Side-chain changes in a minibinder against a Leucothrix HPt domain

The target was an HPt domain-containing protein from Leucothrix, of which the sequence below may represent a single domain. The site was a mostly helical surface combining hydrophobic side chains with a short acidic stretch, and a 93-residue minibinder faced it mainly through helices 2 and 3. All structures were predicted, and all outcomes came from comparing modelled interfaces rather than from measurement.

Target sequence: MDDLLDTATFDGMKELLEDEFPSFLEMFFSENQDALDRIKTGLSDSNADEIRAAAHNLKSSTGYLGAMKLSELAKHMEEKAAAGDISGLDSVYTQAQTMLDTIKTQVS

Starting binder sequence: SSRDEEAAELAARLIGQAREIIEEMARTRPEAPHVMHMLEAVERRPTGLHKARKLLLFVQLVAAEQHRQGDPASRRFAERFERIARELADFFS

Modelled complex:
């Protein structure tokens, strides 16, 4: 948890949402998986704008849970895609997918 | 209690302000529905004091994330949420 989640932000969100926190987590993982799937499709289609938009969603959503390293990877993908450069993003996507999977295991 | 009634009145006004900010964010930010869901959870708290305490936490979390995003528009949103946070902090001080 410590390396992948900022404790203050994660605990703050848990405190904020109280009994609604479990359903928030389910929605969080579902939506972030959808964003990663869109990035994967965008890489396959060489669609930089789709990658940029999906990476933006991933960056913001993960920031609210405190997943700062994952959010930084998403920011990197967003910036590269906005510049029209998707080279090397397959490996960044794989790292991001691994981080999301690890976070899911740690908080479940 | 009189304190809880004061908190409820303050929370209702400031929730309204937060909602306006989030609606403005929604014009350009696809994550705004998440932020609105968080605010709605605050609105569901049962007492004025509870709402006000959760609203303070809410605006602090949202402002911090808006600052982290780093662009000028996000900074302006963060500053508006921080003004709400200061009113709530003053109430609880």
């Amino acid at each position: 948890m410590d390396d992948l989640l900022d404790t203050a932000t994660f605990d703050g969100m848990k405190e904020l949402l109280e009994d609604e926190f479990p359903s928030f987590l389910e929605m969080f993982f579902s939506e972030n998986q959808d964003a990663l799937d869109r990035i994967k499709t965008g890489l396959s289609d060489s669609n930089a704008d789709e990658i940029r938009a999906a990476a933006h969603n991933l960056k913001s959503s993960t920031g609210y849970l405190g997943a700062m390293k994952l959010s930084e990877l998403a920011k990197h993908m967003e910036e590269k895609a906005a510049a029209g450069d998707i080279s090397g993003l397959d490996s960044v996507y794989t790292q991001a997918q691994t981080m999301l999977d690890t976070i899911k295991t740690q908080v479940s | 209690s009189s304190r809880d009634e004061e908190a409820a009145e303050l929370a209702a006004r400031l929730i309204g302000q937060a909602r306006e900010i989030i609606e403005e964010m929604a014009r350009t930010r696809p994550e705004a529905p998440h932020v609105m869901h968080m605010l709605e959870a605050v609105e569901r708290r049962p007492t004025g004091l509870h709402k006000a305490r959760k609203l303070l936490l809410f605006v602090q979390l949202v402002a911090a994330e808006q600052h982290r995003q780093g662009d000028p528009a996000s900074r302006r949103f963060a500053e508006r949420f921080e003004r709400i946070a200061r009113e709530l902090a003053d109430f609880f001080s």

Each variant was made from, and compared with, the best binder up to that point, termed the baseline.

The binder was first changed by V62A, in helix 3, and the predicted consequence was impaired binding. Val62 had packed against target Tyr64, whereas alanine only grazed it. Shortening the side chain probably removed hydrophobic contact that was useful in this baseline, and valine was retained.

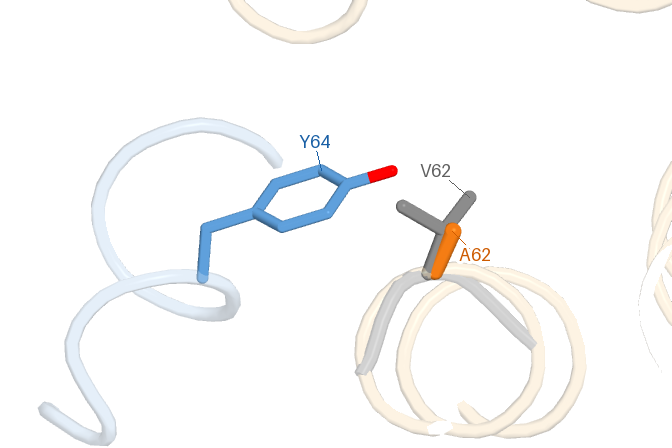
V62A beside target Tyr64, with the old side chain in gray, the new one in orange and the target in blue. Each close-up shows one of several predicted models, with close polar atoms joined by dashes; some don't hold up in repeat predictions, and the text doesn't count them.

E65Q, also in helix 3, was predicted to be a loss for binding. Glutamate had rested against target Gly63 and Tyr64; glutamine kept the tyrosine contact and hydrogen-bonded to the glycine backbone. However, binder Leu61 lost contact with target Met13, and binder Val62 and Gln66 lost their packing and hydrogen bond, respectively, with target Tyr64. These losses may have outweighed the new bond.

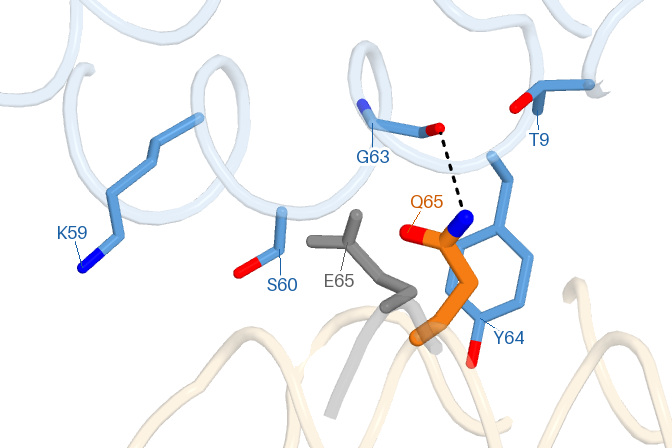
E65Q with target Lys59, Ser60, Gly63 and Tyr64.

For H34F, in helix 2, the computed result was improved binding. Histidine had touched and hydrogen-bonded to target Glu31. Phenylalanine gave up the bond but packed against target Phe24, Met27, Phe28, Glu31 and Ser61, while binder His37 gained contact with target Met27. A nonpolar ring probably suited this largely hydrophobic patch better than a polar one. The variant became the baseline.

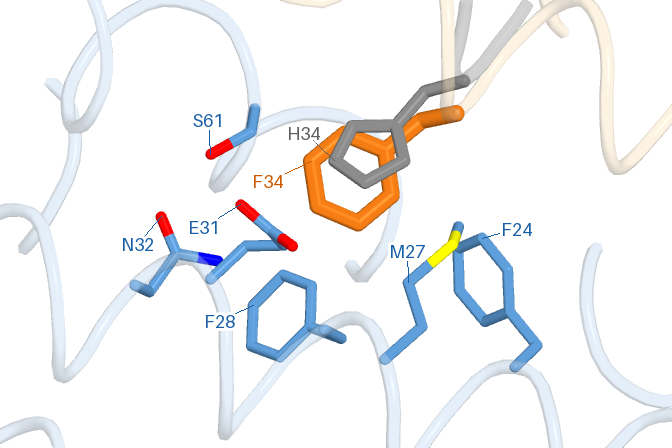
H34F among target Phe24, Met27, Phe28, Glu31 and Ser61.

Predicted binding strength for the A41Q variant was far lower than for the baseline. Ala41, in helix 2, had only brushed target Leu17 and Glu20, and glutamine pressed against both. Binder Phe34 gained contact with target Tyr64 but lost target Phe28 and Glu31, and binder Glu31 came away from target Tyr64. The longer side chain may have lacked room, disturbing the fit further along the helix.

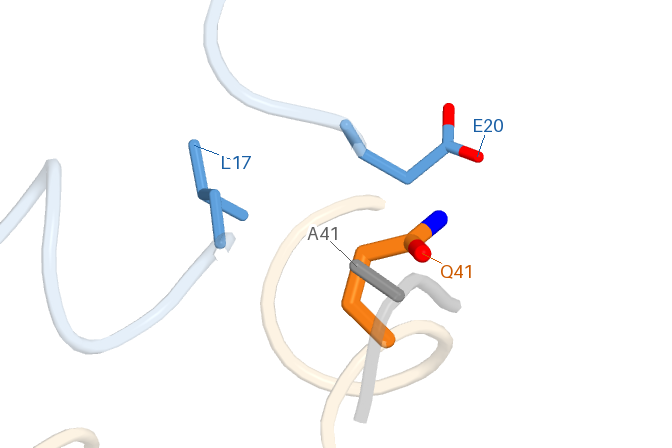
A41Q next to target Leu17 and Glu20.

As a variant of the baseline, P30V was modelled as an about equally effective binder. The loop proline had lain against target His56 and Asn57, while valine made no consistent target contact. Those contacts apparently contributed little, and the baseline was left unchanged.

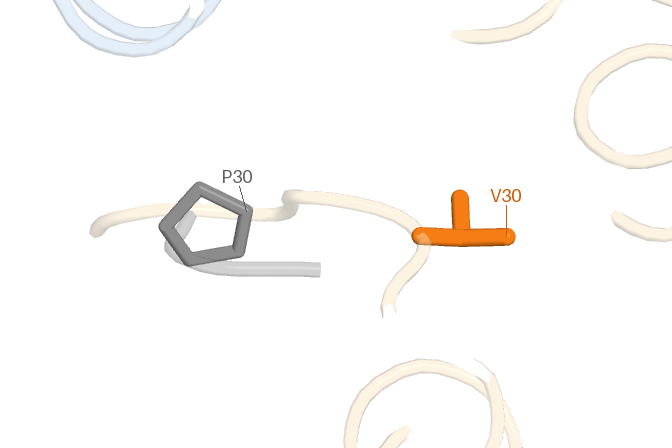
P30V, with the old binder superimposed on the new pose.

When the binder was changed by L61K, in helix 3, predicted binding was impaired. Leucine had covered target Gly12, Met13 and Leu16, whereas lysine lay against target Met13 and Tyr64. Among several shifts elsewhere, binder Met38 also lost target Leu16. A flexible, charged side chain was probably a poor substitute on this nonpolar surface.

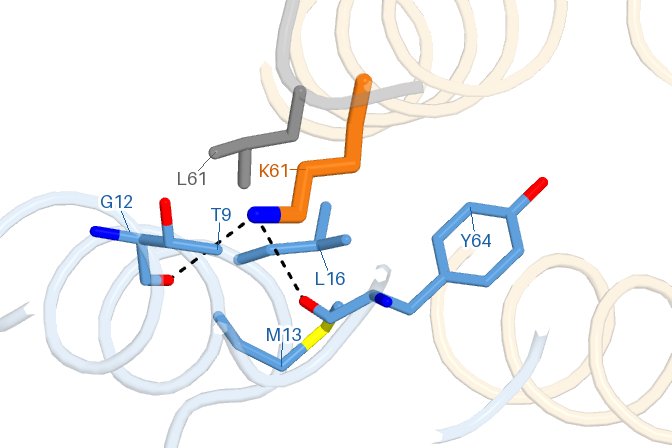
L61K with target Gly12, Met13, Leu16 and Tyr64.

E65F was judged a loss for predicted binding. The phenylalanine ring kept contact with target Tyr64 and exchanged target Gly63 for Thr9. Binder His37 gained a hydrogen bond to target Ser23, but binder Leu61 lost target Gly12 and Met13, and binder Val62 no longer packed against target Tyr64. Both replacements of Glu65 thus loosened the same neighbours, suggesting that glutamate helped helix 3 sit favorably.

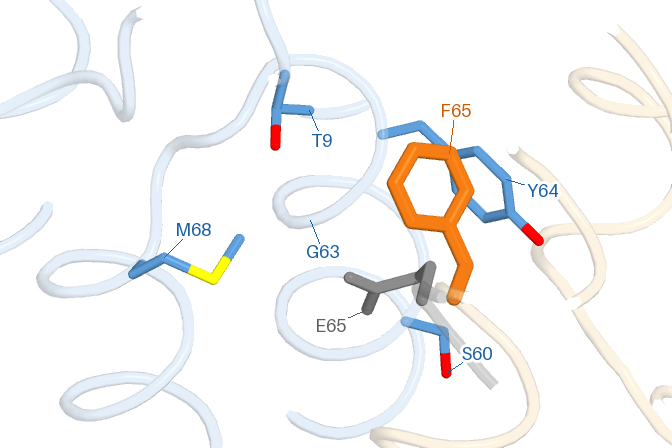
E65F with target Thr9, Gly63 and Tyr64.

The net result of V35I, in helix 2, was essentially unaffected binding in the prediction. Valine and isoleucine both rested on target Tyr64. The extra carbon appeared to be tolerated without reaching a new partner, and valine was kept.

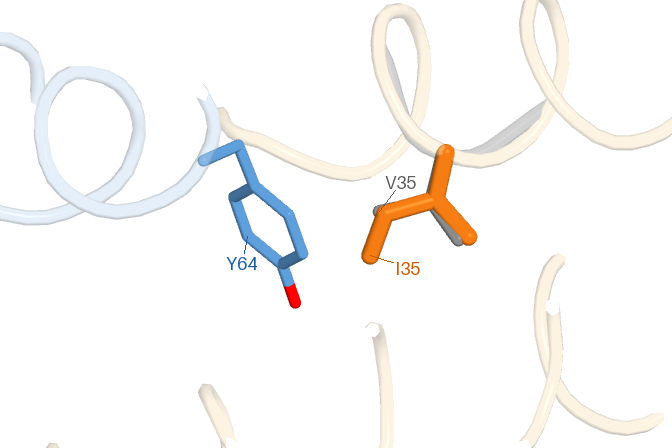
V35I beside target Tyr64.

Modelled binding for the L57H variant was weaker than for the baseline. Leu57, in helix 3, had contacted target Glu15 and Leu16. Histidine kept both and added target Gly12, which binder Leu61 then lost. The polar ring may have been a poorer partner for target Leu16, or may have crowded its neighbour on the binder.

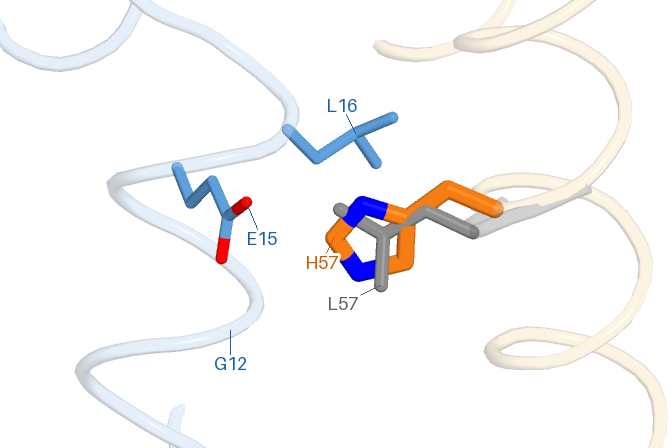
L57H with target Gly12, Glu15 and Leu16.

Relative to the baseline, the H37F variant was predicted to be a stronger binder. His37, one turn along helix 2 from Phe34, had touched target Phe24 and Met27. Phenylalanine kept these and extended to target Leu17, Glu20 and Ser23, and binder Gln69 gained a hydrogen bond to the backbone of target Ser60. The two adjacent rings probably buried the hydrophobic patch more completely. This change was carried forward alongside H34F.

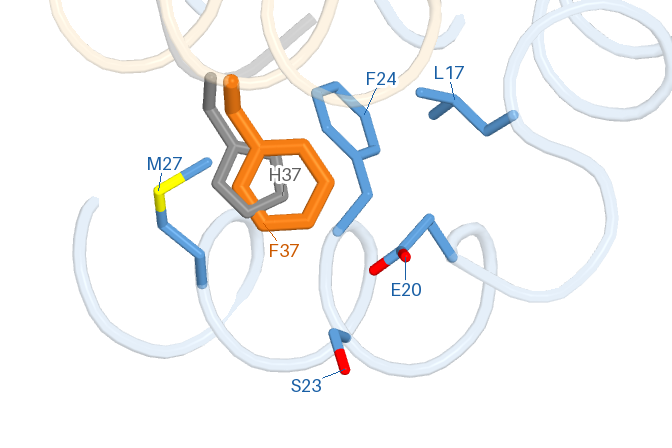
H37F among target Leu17, Glu20, Ser23, Phe24 and Met27.

The binder was next changed by F92L, with no net effect on computed binding. Neither side chain at this helix 4 position made lasting contact with the target, which was consistent with the outcome. The change was not adopted.

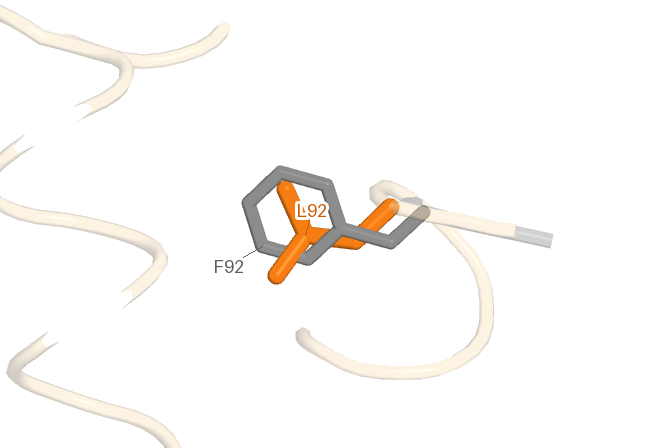
F92L, with no target residue near enough to be shown.

F37W amounted to a loss for predicted binding. Tryptophan reached the same target residues as phenylalanine, and binder Met38 gained target Phe24. However, binder Ala41 lost target Glu20, and the hydrogen bond from binder Gln69 to target Ser60 disappeared. Taken with the histidine result, this suggested that the position favored a nonpolar ring of moderate size.

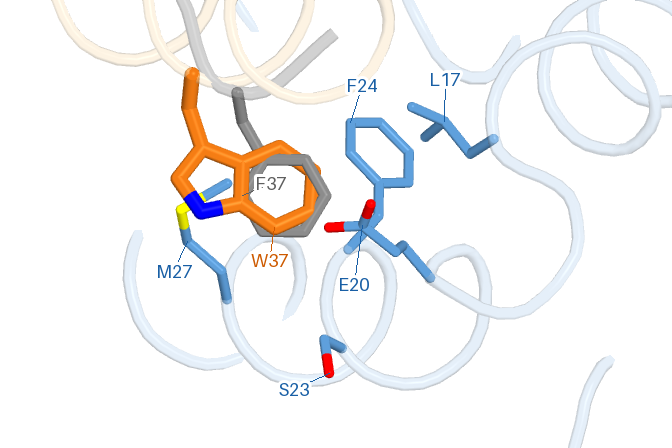
F37W among target Leu17, Glu20, Ser23, Phe24 and Met27.

For V62A, repeated on the current baseline, the computed outcome was little change in binding. Here valine was already only grazing target Tyr64, as was alanine, and the loss of contact between binder Ala41 and target Glu20 had no evident cost. Unlike in the starting design, valine probably had little packing left to lose. It was nevertheless retained.

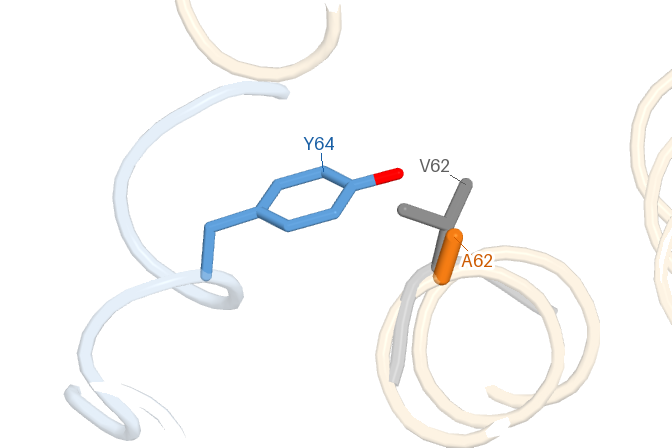
V62A next to target Tyr64.

Expected binding strength for the H50R variant was about level with the baseline. In helix 3, a histidine hydrogen bond to target Glu18 gave way to an arginine salt bridge with the same residue, and binder Ala41 again lost target Glu20. Pairing the charges brought no evident advantage, perhaps because water competes well for such groups.

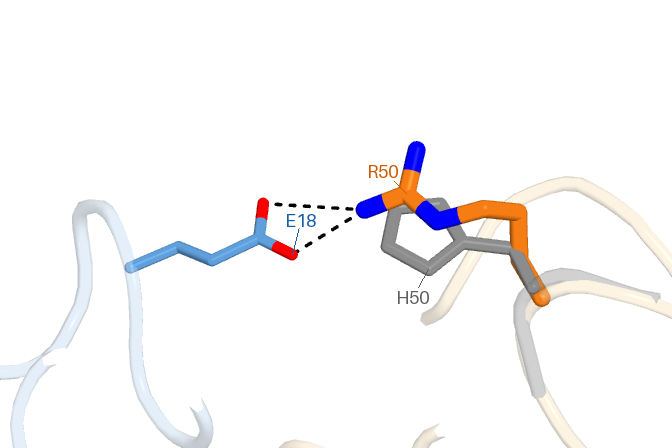
H50R beside target Glu18.

The K54L variant was predicted to bind about as well as the baseline. Lys54, in helix 3, had formed a salt bridge with target Glu18, hydrogen-bonded to the backbone of target Glu15 and lain against target Leu16 and Glu18. Leucine kept only target Leu16, which binder Val42 now also touched. Added nonpolar contact may have offset the lost polar interactions.

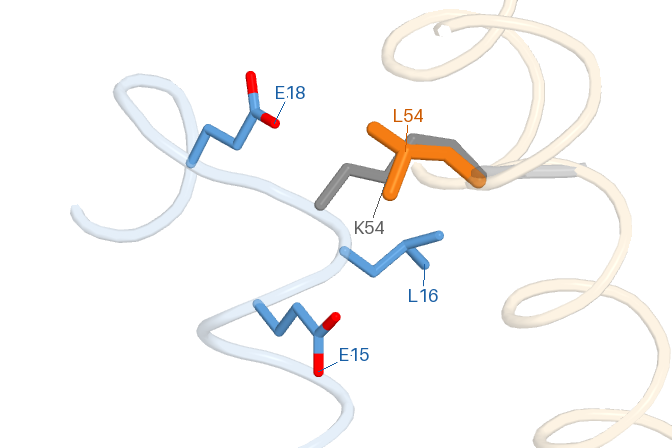
K54L with target Glu15, Leu16 and Glu18.

Changing the binder by R45Q had no net effect on modelled binding. The loop arginine had formed salt bridges with target Glu18 and Asp19, whereas glutamine scarcely reached the former. Binder His50 and Lys54 also lost a hydrogen bond and packing, respectively, with target Glu18, and binder Ala41 lost target Glu20. These contacts with the acidic stretch seemed to contribute little.

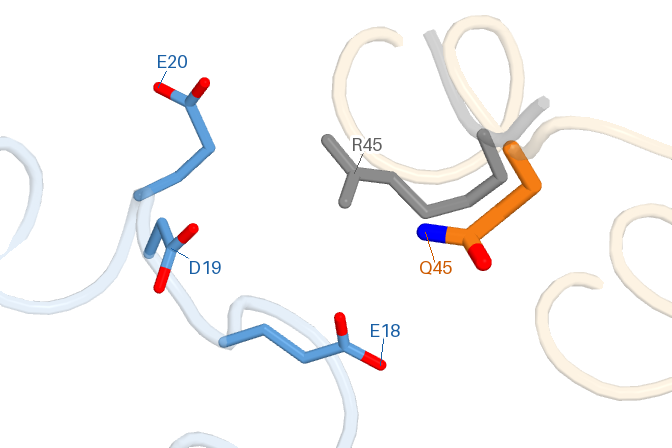
R45Q with target Glu18, Asp19 and Glu20.

V35I, retested on the current baseline, was neutral for predicted binding. Either side chain again packed against target Tyr64, so the two branched residues appeared interchangeable in both backgrounds.

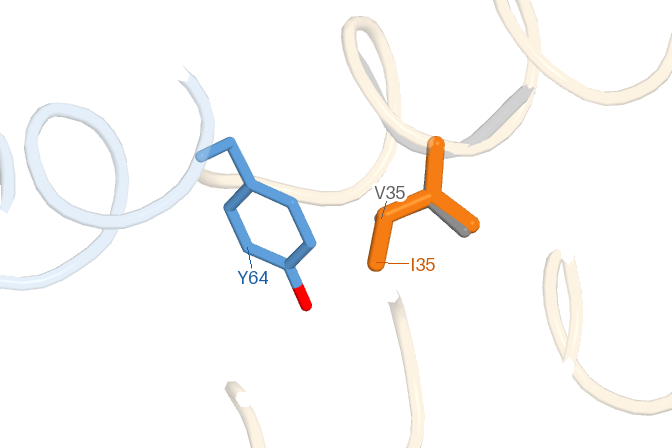
V35I next to target Tyr64.

The overall result for Q69M, in helix 3, was essentially unchanged predicted binding. Glutamine had hydrogen-bonded to the backbone of target Ser60, and methionine rested against that residue instead. The bond was apparently dispensable or replaceable by packing, and glutamine was kept.

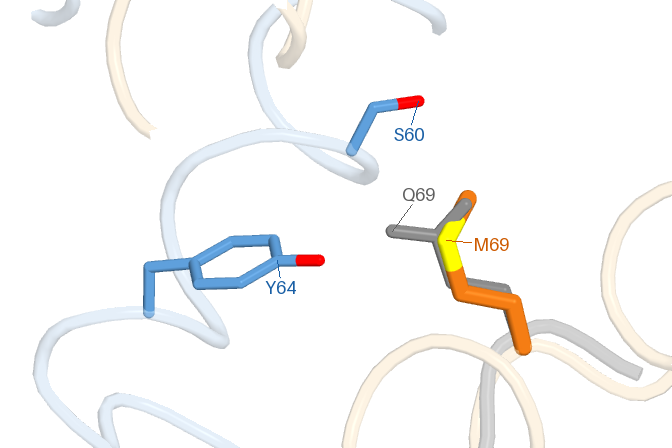
Q69M with target Ser60 and Tyr64.

The best design overall carried H34F and H37F. It was predicted to bind far better than the starting design, and its interface was modelled with confidence.

Final binder sequence: SSRDEEAAELAARLIGQAREIIEEMARTRPEAPFVMFMLEAVERRPTGLHKARKLLLFVQLVAAEQHRQGDPASRRFAERFERIARELADFFS

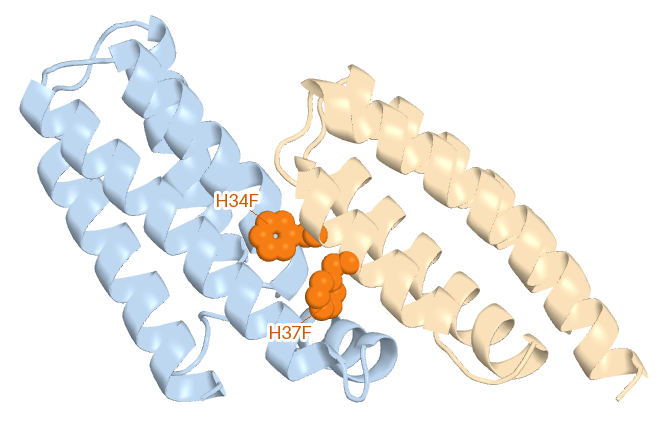
The final complex, with the target in pale blue, the binder in pale orange and the H34F and H37F side chains as orange spheres.

Taken together, the predictions favored well-fitted nonpolar side chains on the target's hydrophobic surfaces. Phenylalanines at binder positions 34 and 37 covered the patch around target Leu17, Phe24, Met27 and Phe28; histidine fared worse at both, as did tryptophan at 37. Binder Leu57 and Leu61, accompanied by the untested Met38 and Phe58, covered the region around target Leu16, and leucine was preferred to histidine at 57 and to lysine at 61. Around target Tyr64, binder position 35 accepted valine or isoleucine, position 65 favored glutamate over glutamine or phenylalanine, and valine at 62 mattered only in the background where it packed against the ring.

Binder position 41 appeared to need a small residue, since glutamine there caused the largest predicted loss. By contrast, the polar contacts of binder positions 45, 50, 54 and 69 could each be altered with little effect, although they were not altered together. The predictions therefore favored keeping the two phenylalanines and the helix 3 leucines, and avoiding polarity or extra bulk that disturbed their packing.